Scientist: We have a nanobody and its target, a DUF1934 domain-containing protein from Brevibacillus.

Target: MQDVLLDLHSKQRSGGQLEEVTQRYHSKAVAKPSGWFFSYHESIGDVGEVRTVLKISDAEVTILRQGSLEMKQRFQSGVSTESIYHSPFGRFRMKVHTRRMQVTKEGNRPTAVDISYQLWLNDAYVGEVDLAFQLDWR

Starting nanobody: EVQLVESGGGLVQPGGSLRLSCAASGYLVSSYLNGWYRQAPGKGREFVAAIFSESTKNYADSVKGRFTISRDNSKNTVYLQMNSLRAEDTAVYYCAALFITANLLLYWGQGTQVTVSS

Predicted starting complex, target first:
Amino acid sequence: MQDVLLDLHSKQRSGGQLEEVTQRYHSKAVAKPSGWFFSYHESIGDVGEVRTVLKISDAEVTILRQGSLEMKQRFQSGVSTESIYHSPFGRFRMKVHTRRMQVTKEGNRPTAVDISYQLWLNDAYVGEVDLAFQLDWR
Amino acid sequence: EVQLVESGGGLVQPGGSLRLSCAASGYLVSSYLNGWYRQAPGKGREFVAAIFSESTKNYADSVKGRFTISRDNSKNTVYLQMNSLRAEDTAVYYCAALFITANLLLYWGQGTQVTVSS
């Protein structure tokens, strides 16, 4: 496994308002036939720990979270996906419609992922989300 | 800067009612999962209720039918109406907000004391 710095920048637009967050993680990267896997840990304040896996392939990106929060988000351009979001506030049906997804590589290694998507919880529209992952290979 | 300020706690008799308020700043309550947790003396924090929209609410079994969560987007405020209060509802009540994109961010208020006693 290789150490990779992972920067996550997210923007959410709801009702004309913009919410913006940036975080950095220390990840372990593994290449498999199905794509690159980046594993890192997240904390939800003092509620608990979450183990997160970011899977990157040319056509699909998946974020899988397990622990104090459980969720799976699958991104593929033009595709809508649904999953169950197990949050600290209970269970919700999460729907994601991916408008656009782009993976940037240097050689065989992904260096950036940019995703634009729409988000719903229990059929209530949340907003437009832009995600940007930057991967700094050490 | 995200801030959550609770108010409306106090001393109340069993069977009584209280309404808690959570005034939010630095974010829109309509864009987050908002909710309430409580912590009784010597216990961990316990989920009480959550809201994303009027059609999207969750309640702990122990409060279902007695407590109602709501929000007023124009005041950027979340409410917890607590009816038929019992001694076991005695706790510090915390307002909380969870950012629901790829980043995991959970914000807490300072807490407000609710005491149910004869």

How does it sit?

Colleague: Every structure and outcome here is a computed prediction, with nothing measured. Numbering is sequential along each chain, not an antibody scheme. The binder's CDR3 lies across the target's strands, while its Leu33, Tyr37, Phe47 and Leu98 gather around the target's loop residue Phe89.

Scientist: The first round puts glutamine in place of the binder's Gly35 and alanine in place of its Phe52.

Colleague: Predicted binding is greatly reduced, with no reliable pose. Gly35 in CDR1 grazes target Phe89, so glutamine may crowd it. Alanine probably cannot cover target Ala124 and Val126 as CDR2's Phe52 does.

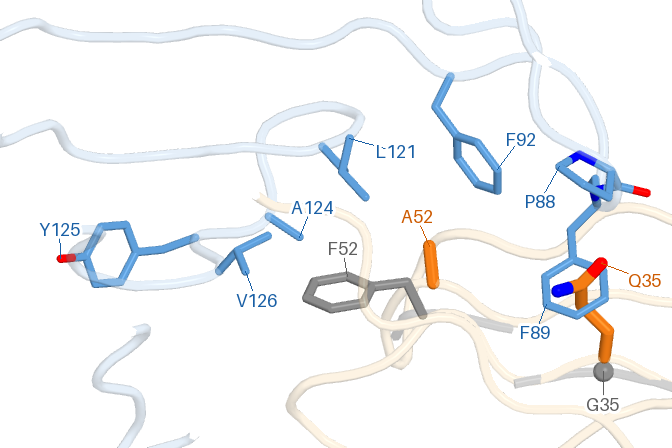
Gln35 and Ala52 overlaid on the earlier pose near target Phe89 and Val126, with old side chains gray, new ones orange and target residues blue. In every panel, a dashed line is a polar contact in that particular model; the discussion ignores those that don't recur across predictions.

Scientist: What about asparagine in place of Ser31 and tyrosine in place of Phe99?

Colleague: The pair is predicted to be beneficial and becomes the incumbent. Asn31 trades a backbone hydrogen bond with target Gln12 for a bond to Ser14. Tyr99 keeps only target Val21, but binder residues 103 and 104 gain hydrogen bonds, which may help.

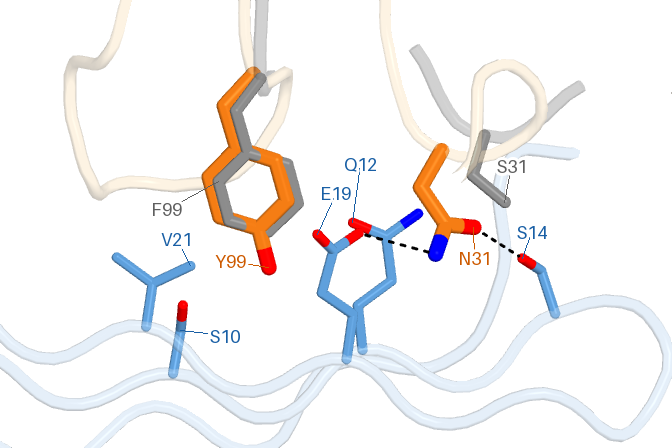
Asn31 and Tyr99 with target Gln12, Ser14 and Val21.

Scientist: Tyrosine in place of Asn103, tryptophan in place of Leu104?

Colleague: That scores below the incumbent. Tyr103 loses hydrogen bonds to target Leu8 and Ser10. Trp104 reaches target Met71 and Tyr85 but leaves Glu42 and Val50, suggesting the large rings fit poorly.

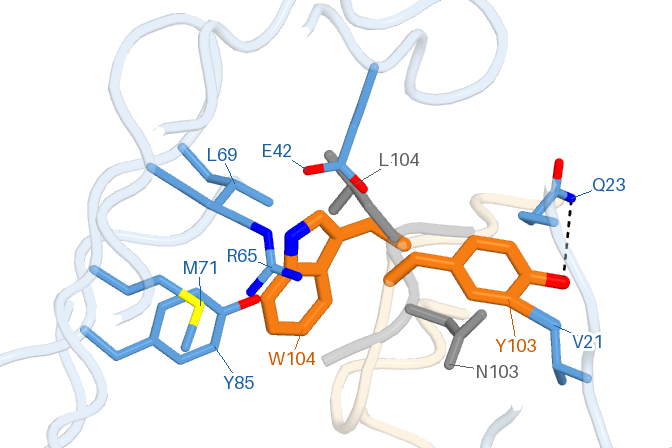
Tyr103 and Trp104 with target Gln23, Met71 and Tyr85.

Scientist: Next, phenylalanine in place of Tyr32, valine in place of Leu33, tyrosine in place of Gly35 and methionine in place of Ala97.

Colleague: This is predicted to be severely damaging, and the pose becomes uncertain. Valine shortens a side chain touching target Phe89, Phe92 and Leu121, while Tyr35 and Met97 add bulk near Phe89. Either could disturb that loop's seat.

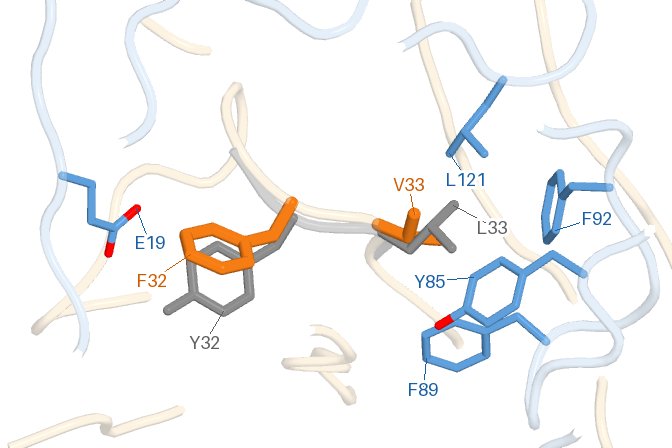
Phe32 and Val33 overlaid on the earlier pose near target Glu19 and Phe89.

Scientist: Asparagine in place of Tyr32, isoleucine in place of both Thr56 and Leu98, and arginine in place of Thr101?

Colleague: It is predicted to bind worse. Asn32 still hydrogen-bonds to target Glu19 but lacks the ring's packing, and Arg101 swaps a bond to target Ser10 for one to Gln12. Both isoleucines keep hydrophobic contacts, so the cause is unclear.

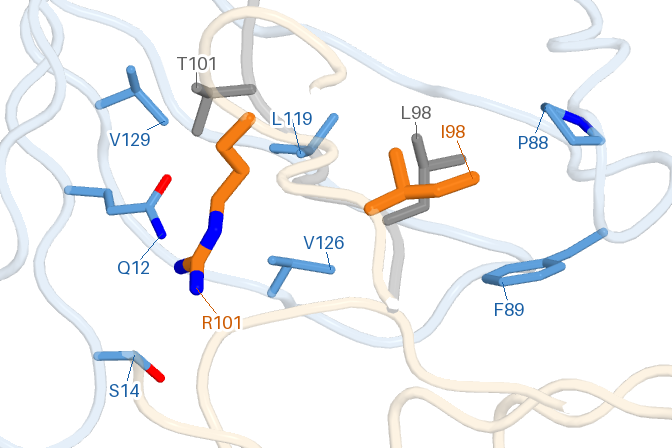
Arg101 and Ile98 with target Gln12, Pro88 and Phe89.

Scientist: Glycine in place of Asn31, serine in place of Tyr99?

Colleague: The pair is predicted to be neutral, so the incumbent stays. The bond to target Ser14 and the contact with Val21 disappear, suggesting neither is essential here.

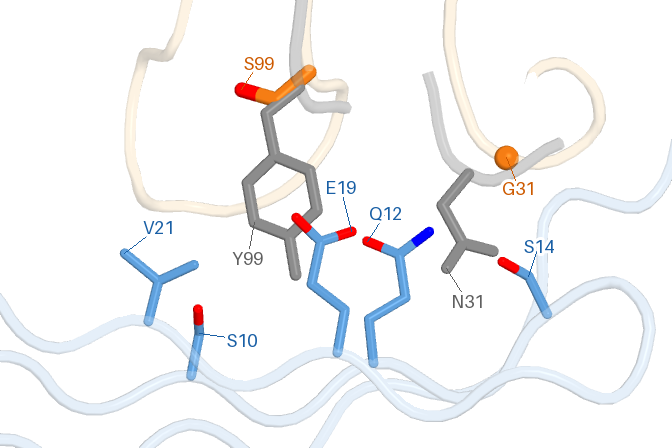
Gly31 and Ser99 with target Ser14 and Val21.

Scientist: Now tyrosine in place of Leu28, phenylalanine in place of Leu33, leucine in place of Phe52 and serine in place of Asn58.

Colleague: Predicted binding is reduced. Tyr28 keeps target Gln17 and Phe33 adds Tyr85, but Leu52 exchanges Ala124 for Leu121, and Ser58 no longer reaches Phe92. Thinner CDR2 coverage may be the cost.

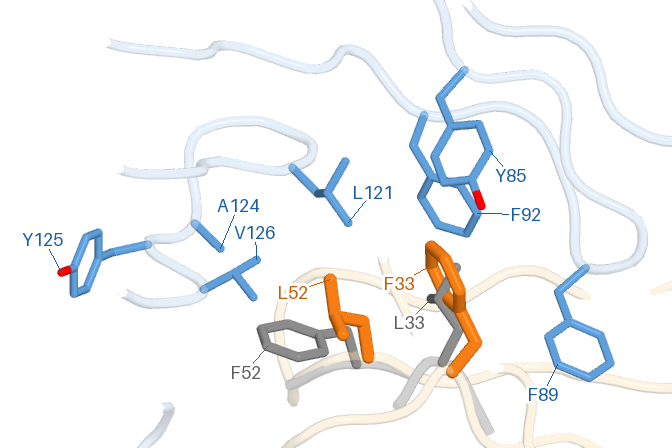
Phe33 and Leu52 with target Tyr85, Phe92 and Leu121.

Scientist: Aspartate in place of Gly35, leucine in place of both Phe52 and Ser53, and asparagine in place of Leu106?

Colleague: That scores far below the incumbent, without a dependable pose. Aspartate may bury a charge beside target Phe89, and polar asparagine seems a poor match for target Ile44 and Val47, which Leu106 covers.

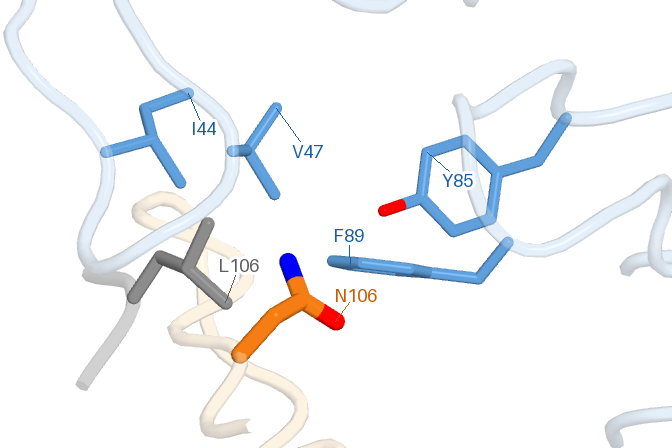
Asn106 with target Ile44 and Val47.

Scientist: Glycine in place of Tyr32, threonine in place of Asn34?

Colleague: These CDR1 substitutions are predicted to be deleterious. Neither new residue holds a lasting contact. Binder Tyr99 takes up bonding to target Glu19, but Tyr32's ring is gone, and binder Thr101 and Asn103 lose hydrogen bonds.

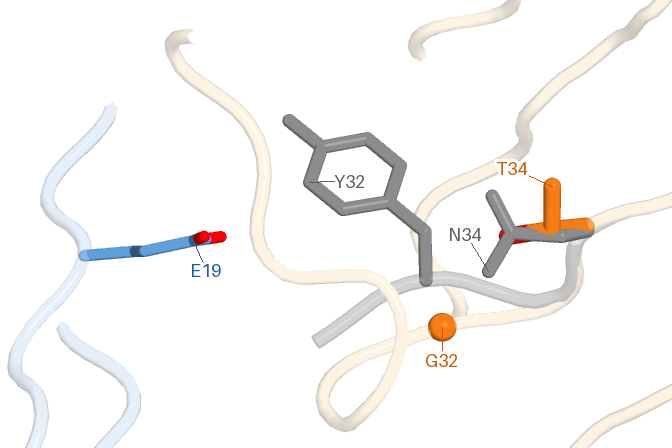
Gly32 and Thr34 with target Glu19.

Scientist: And valine in place of Tyr32, with glutamine in place of Leu98?

Colleague: This variant is predicted to bind worse. Valine falls short of target Glu19. Gln98 hydrogen-bonds to target Tyr85 and still touches Phe89, though an amide may suit those hydrophobic surroundings less well.

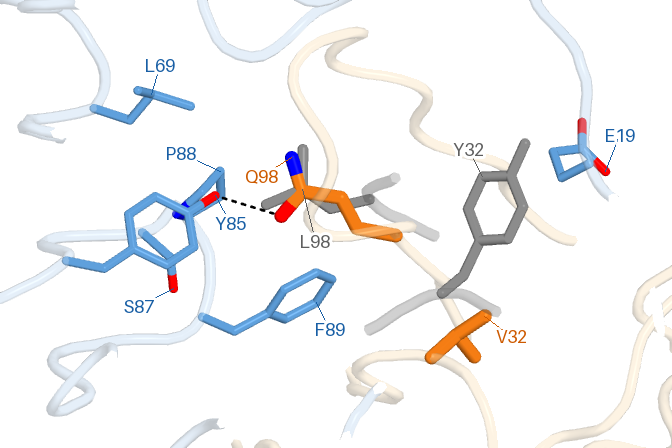
Val32 and Gln98 with target Glu19, Tyr85 and Phe89.

Scientist: Leucine in place of Phe52, phenylalanine in place of Leu104?

Colleague: Predicted binding is reduced. Leu52 again gives up target Ala124. Phe104 adds target Leu69 and Met71 but loses the backbone bond to Gln23, and binder Tyr37 and Asn58 shed contacts. The ring may nudge the binder out of position.

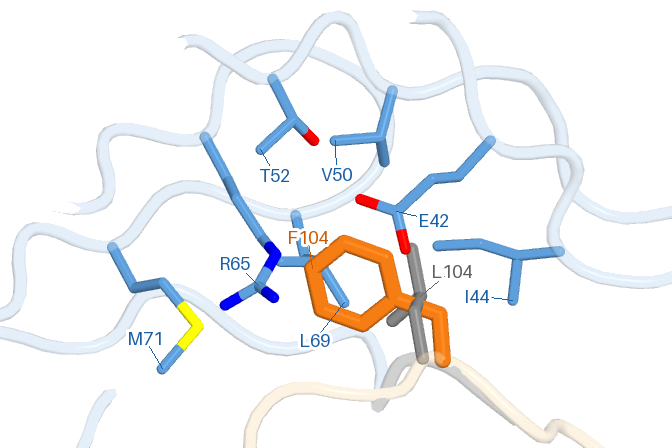
Phe104 with target Ile44, Leu69 and Met71.

Scientist: Glycine in place of Thr101, isoleucine in place of Asn103?

Colleague: The pair is predicted to be advantageous and is the new incumbent. Both side chains' hydrogen bonds go, but Ile103 spreads over target Leu8, His9, Ser10, Val21, Thr22 and Gln23. That strand surface apparently suits a branched hydrophobe. Glycine may make room for binder Tyr99, which now bonds to target Ser10.

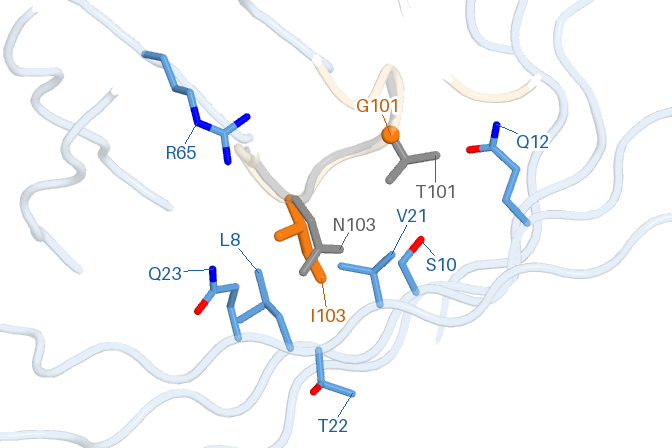
Gly101 and Ile103 with target Leu8, Ser10 and Val21.

Scientist: Then proline in place of Leu28, valine in place of Thr56, leucine in place of Ile100 and asparagine in place of Ala102.

Colleague: Predicted binding is improved, and all four carry forward. Asn102 keeps the backbone bond to target Arg65 and adds side-chain bonds to Arg65, Gln73 and Tyr117, plausibly because an amide both donates and accepts. Val56 exchanges target Asn122 for Leu121, Pro28 keeps Gln17, and Leu100 loses Val126. No substitution can be credited alone.

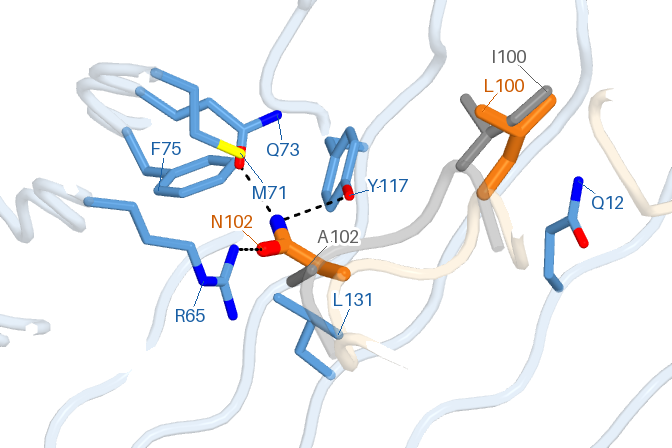
Asn102 and Leu100 with target Arg65, Gln73 and Tyr117.

Scientist: Histidine in place of Tyr32, arginine in place of Val56, proline in place of Leu104 and phenylalanine in place of Leu106?

Colleague: It is predicted to bind far worse. His32, Arg56 and Phe106 hold no stable contacts, and Pro104 abandons the target pocket around Ile44, Val50 and Leu69. Proline may distort CDR3, while arginine brings charge to a hydrophobic patch.

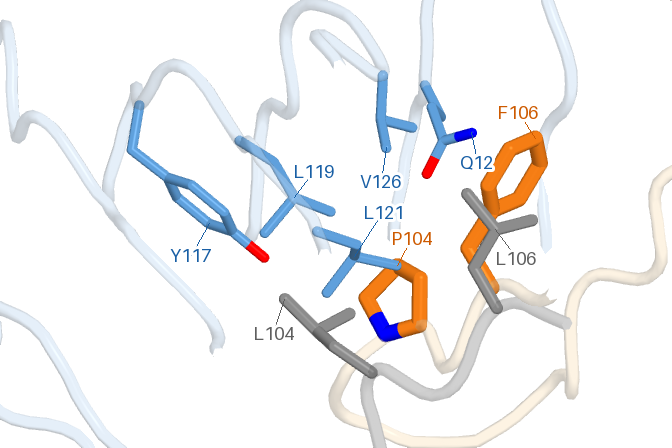
Pro104 and Phe106 near target Tyr117 and Leu119, with the old binder overlaid on the new pose.

Scientist: Arginine in place of Ser30, phenylalanine in place of Tyr32?

Colleague: Predicted binding is essentially unchanged, and the incumbent stays. Arg30 only brushes target Ser14 and Gly15. Phe32 rests against target Glu19 without a hydrogen bond, suggesting the ring matters more than the hydroxyl.

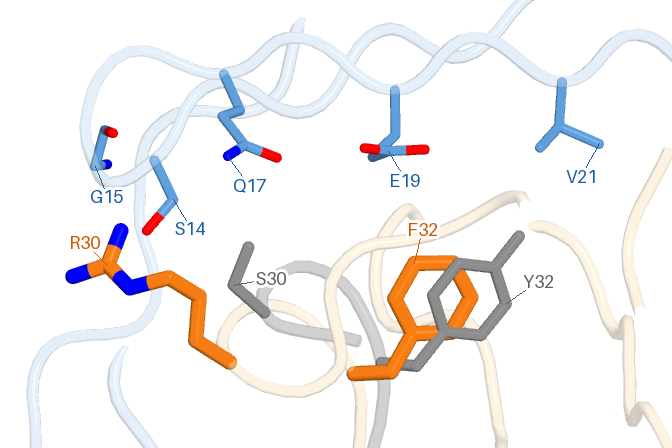
Arg30 and Phe32 with target Ser14 and Glu19.

Scientist: Which design is best overall?

Colleague: The one from round thirteen, predicted to bind far better than the start, with a confidently modelled interface.

Final nanobody: EVQLVESGGGLVQPGGSLRLSCAASGYPVSNYLNGWYRQAPGKGREFVAAIFSESVKNYADSVKGRFTISRDNSKNTVYLQMNSLRAEDTAVYYCAALYLGNILLLYWGQGTQVTVSS

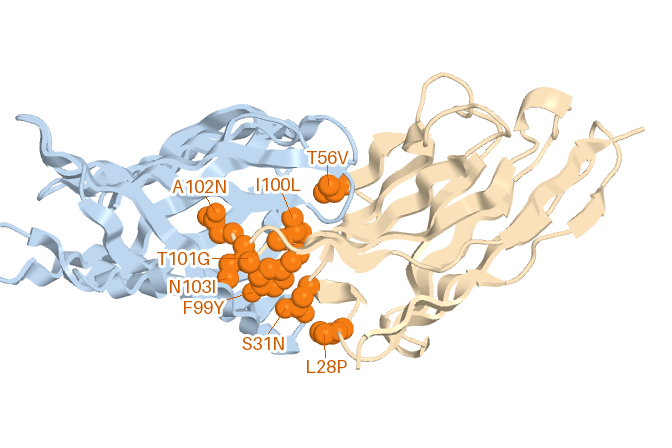
The final complex, target pale blue and binder pale orange, with side chains differing from the start as orange spheres.

Scientist: So what does this target want?

Colleague: The predictions favor hydrophobic enclosure of target Phe89 by binder Leu33, Tyr37, Phe47 and Leu98, with Phe52 and Val56 covering the neighbouring patch. In CDR3, they favor Gly101 with a branched hydrophobe at 103, an amide at 102 facing target Arg65, Gln73 and Tyr117, and leucines at 104 and 106 against target Ile44. Binder position 32 seems to want tyrosine or phenylalanine beside target Glu19.

They disfavor replacing binder Gly35, shrinking Phe52, and putting aromatics or proline at 104. Those substitutions always come with others, so each lesson is an inference.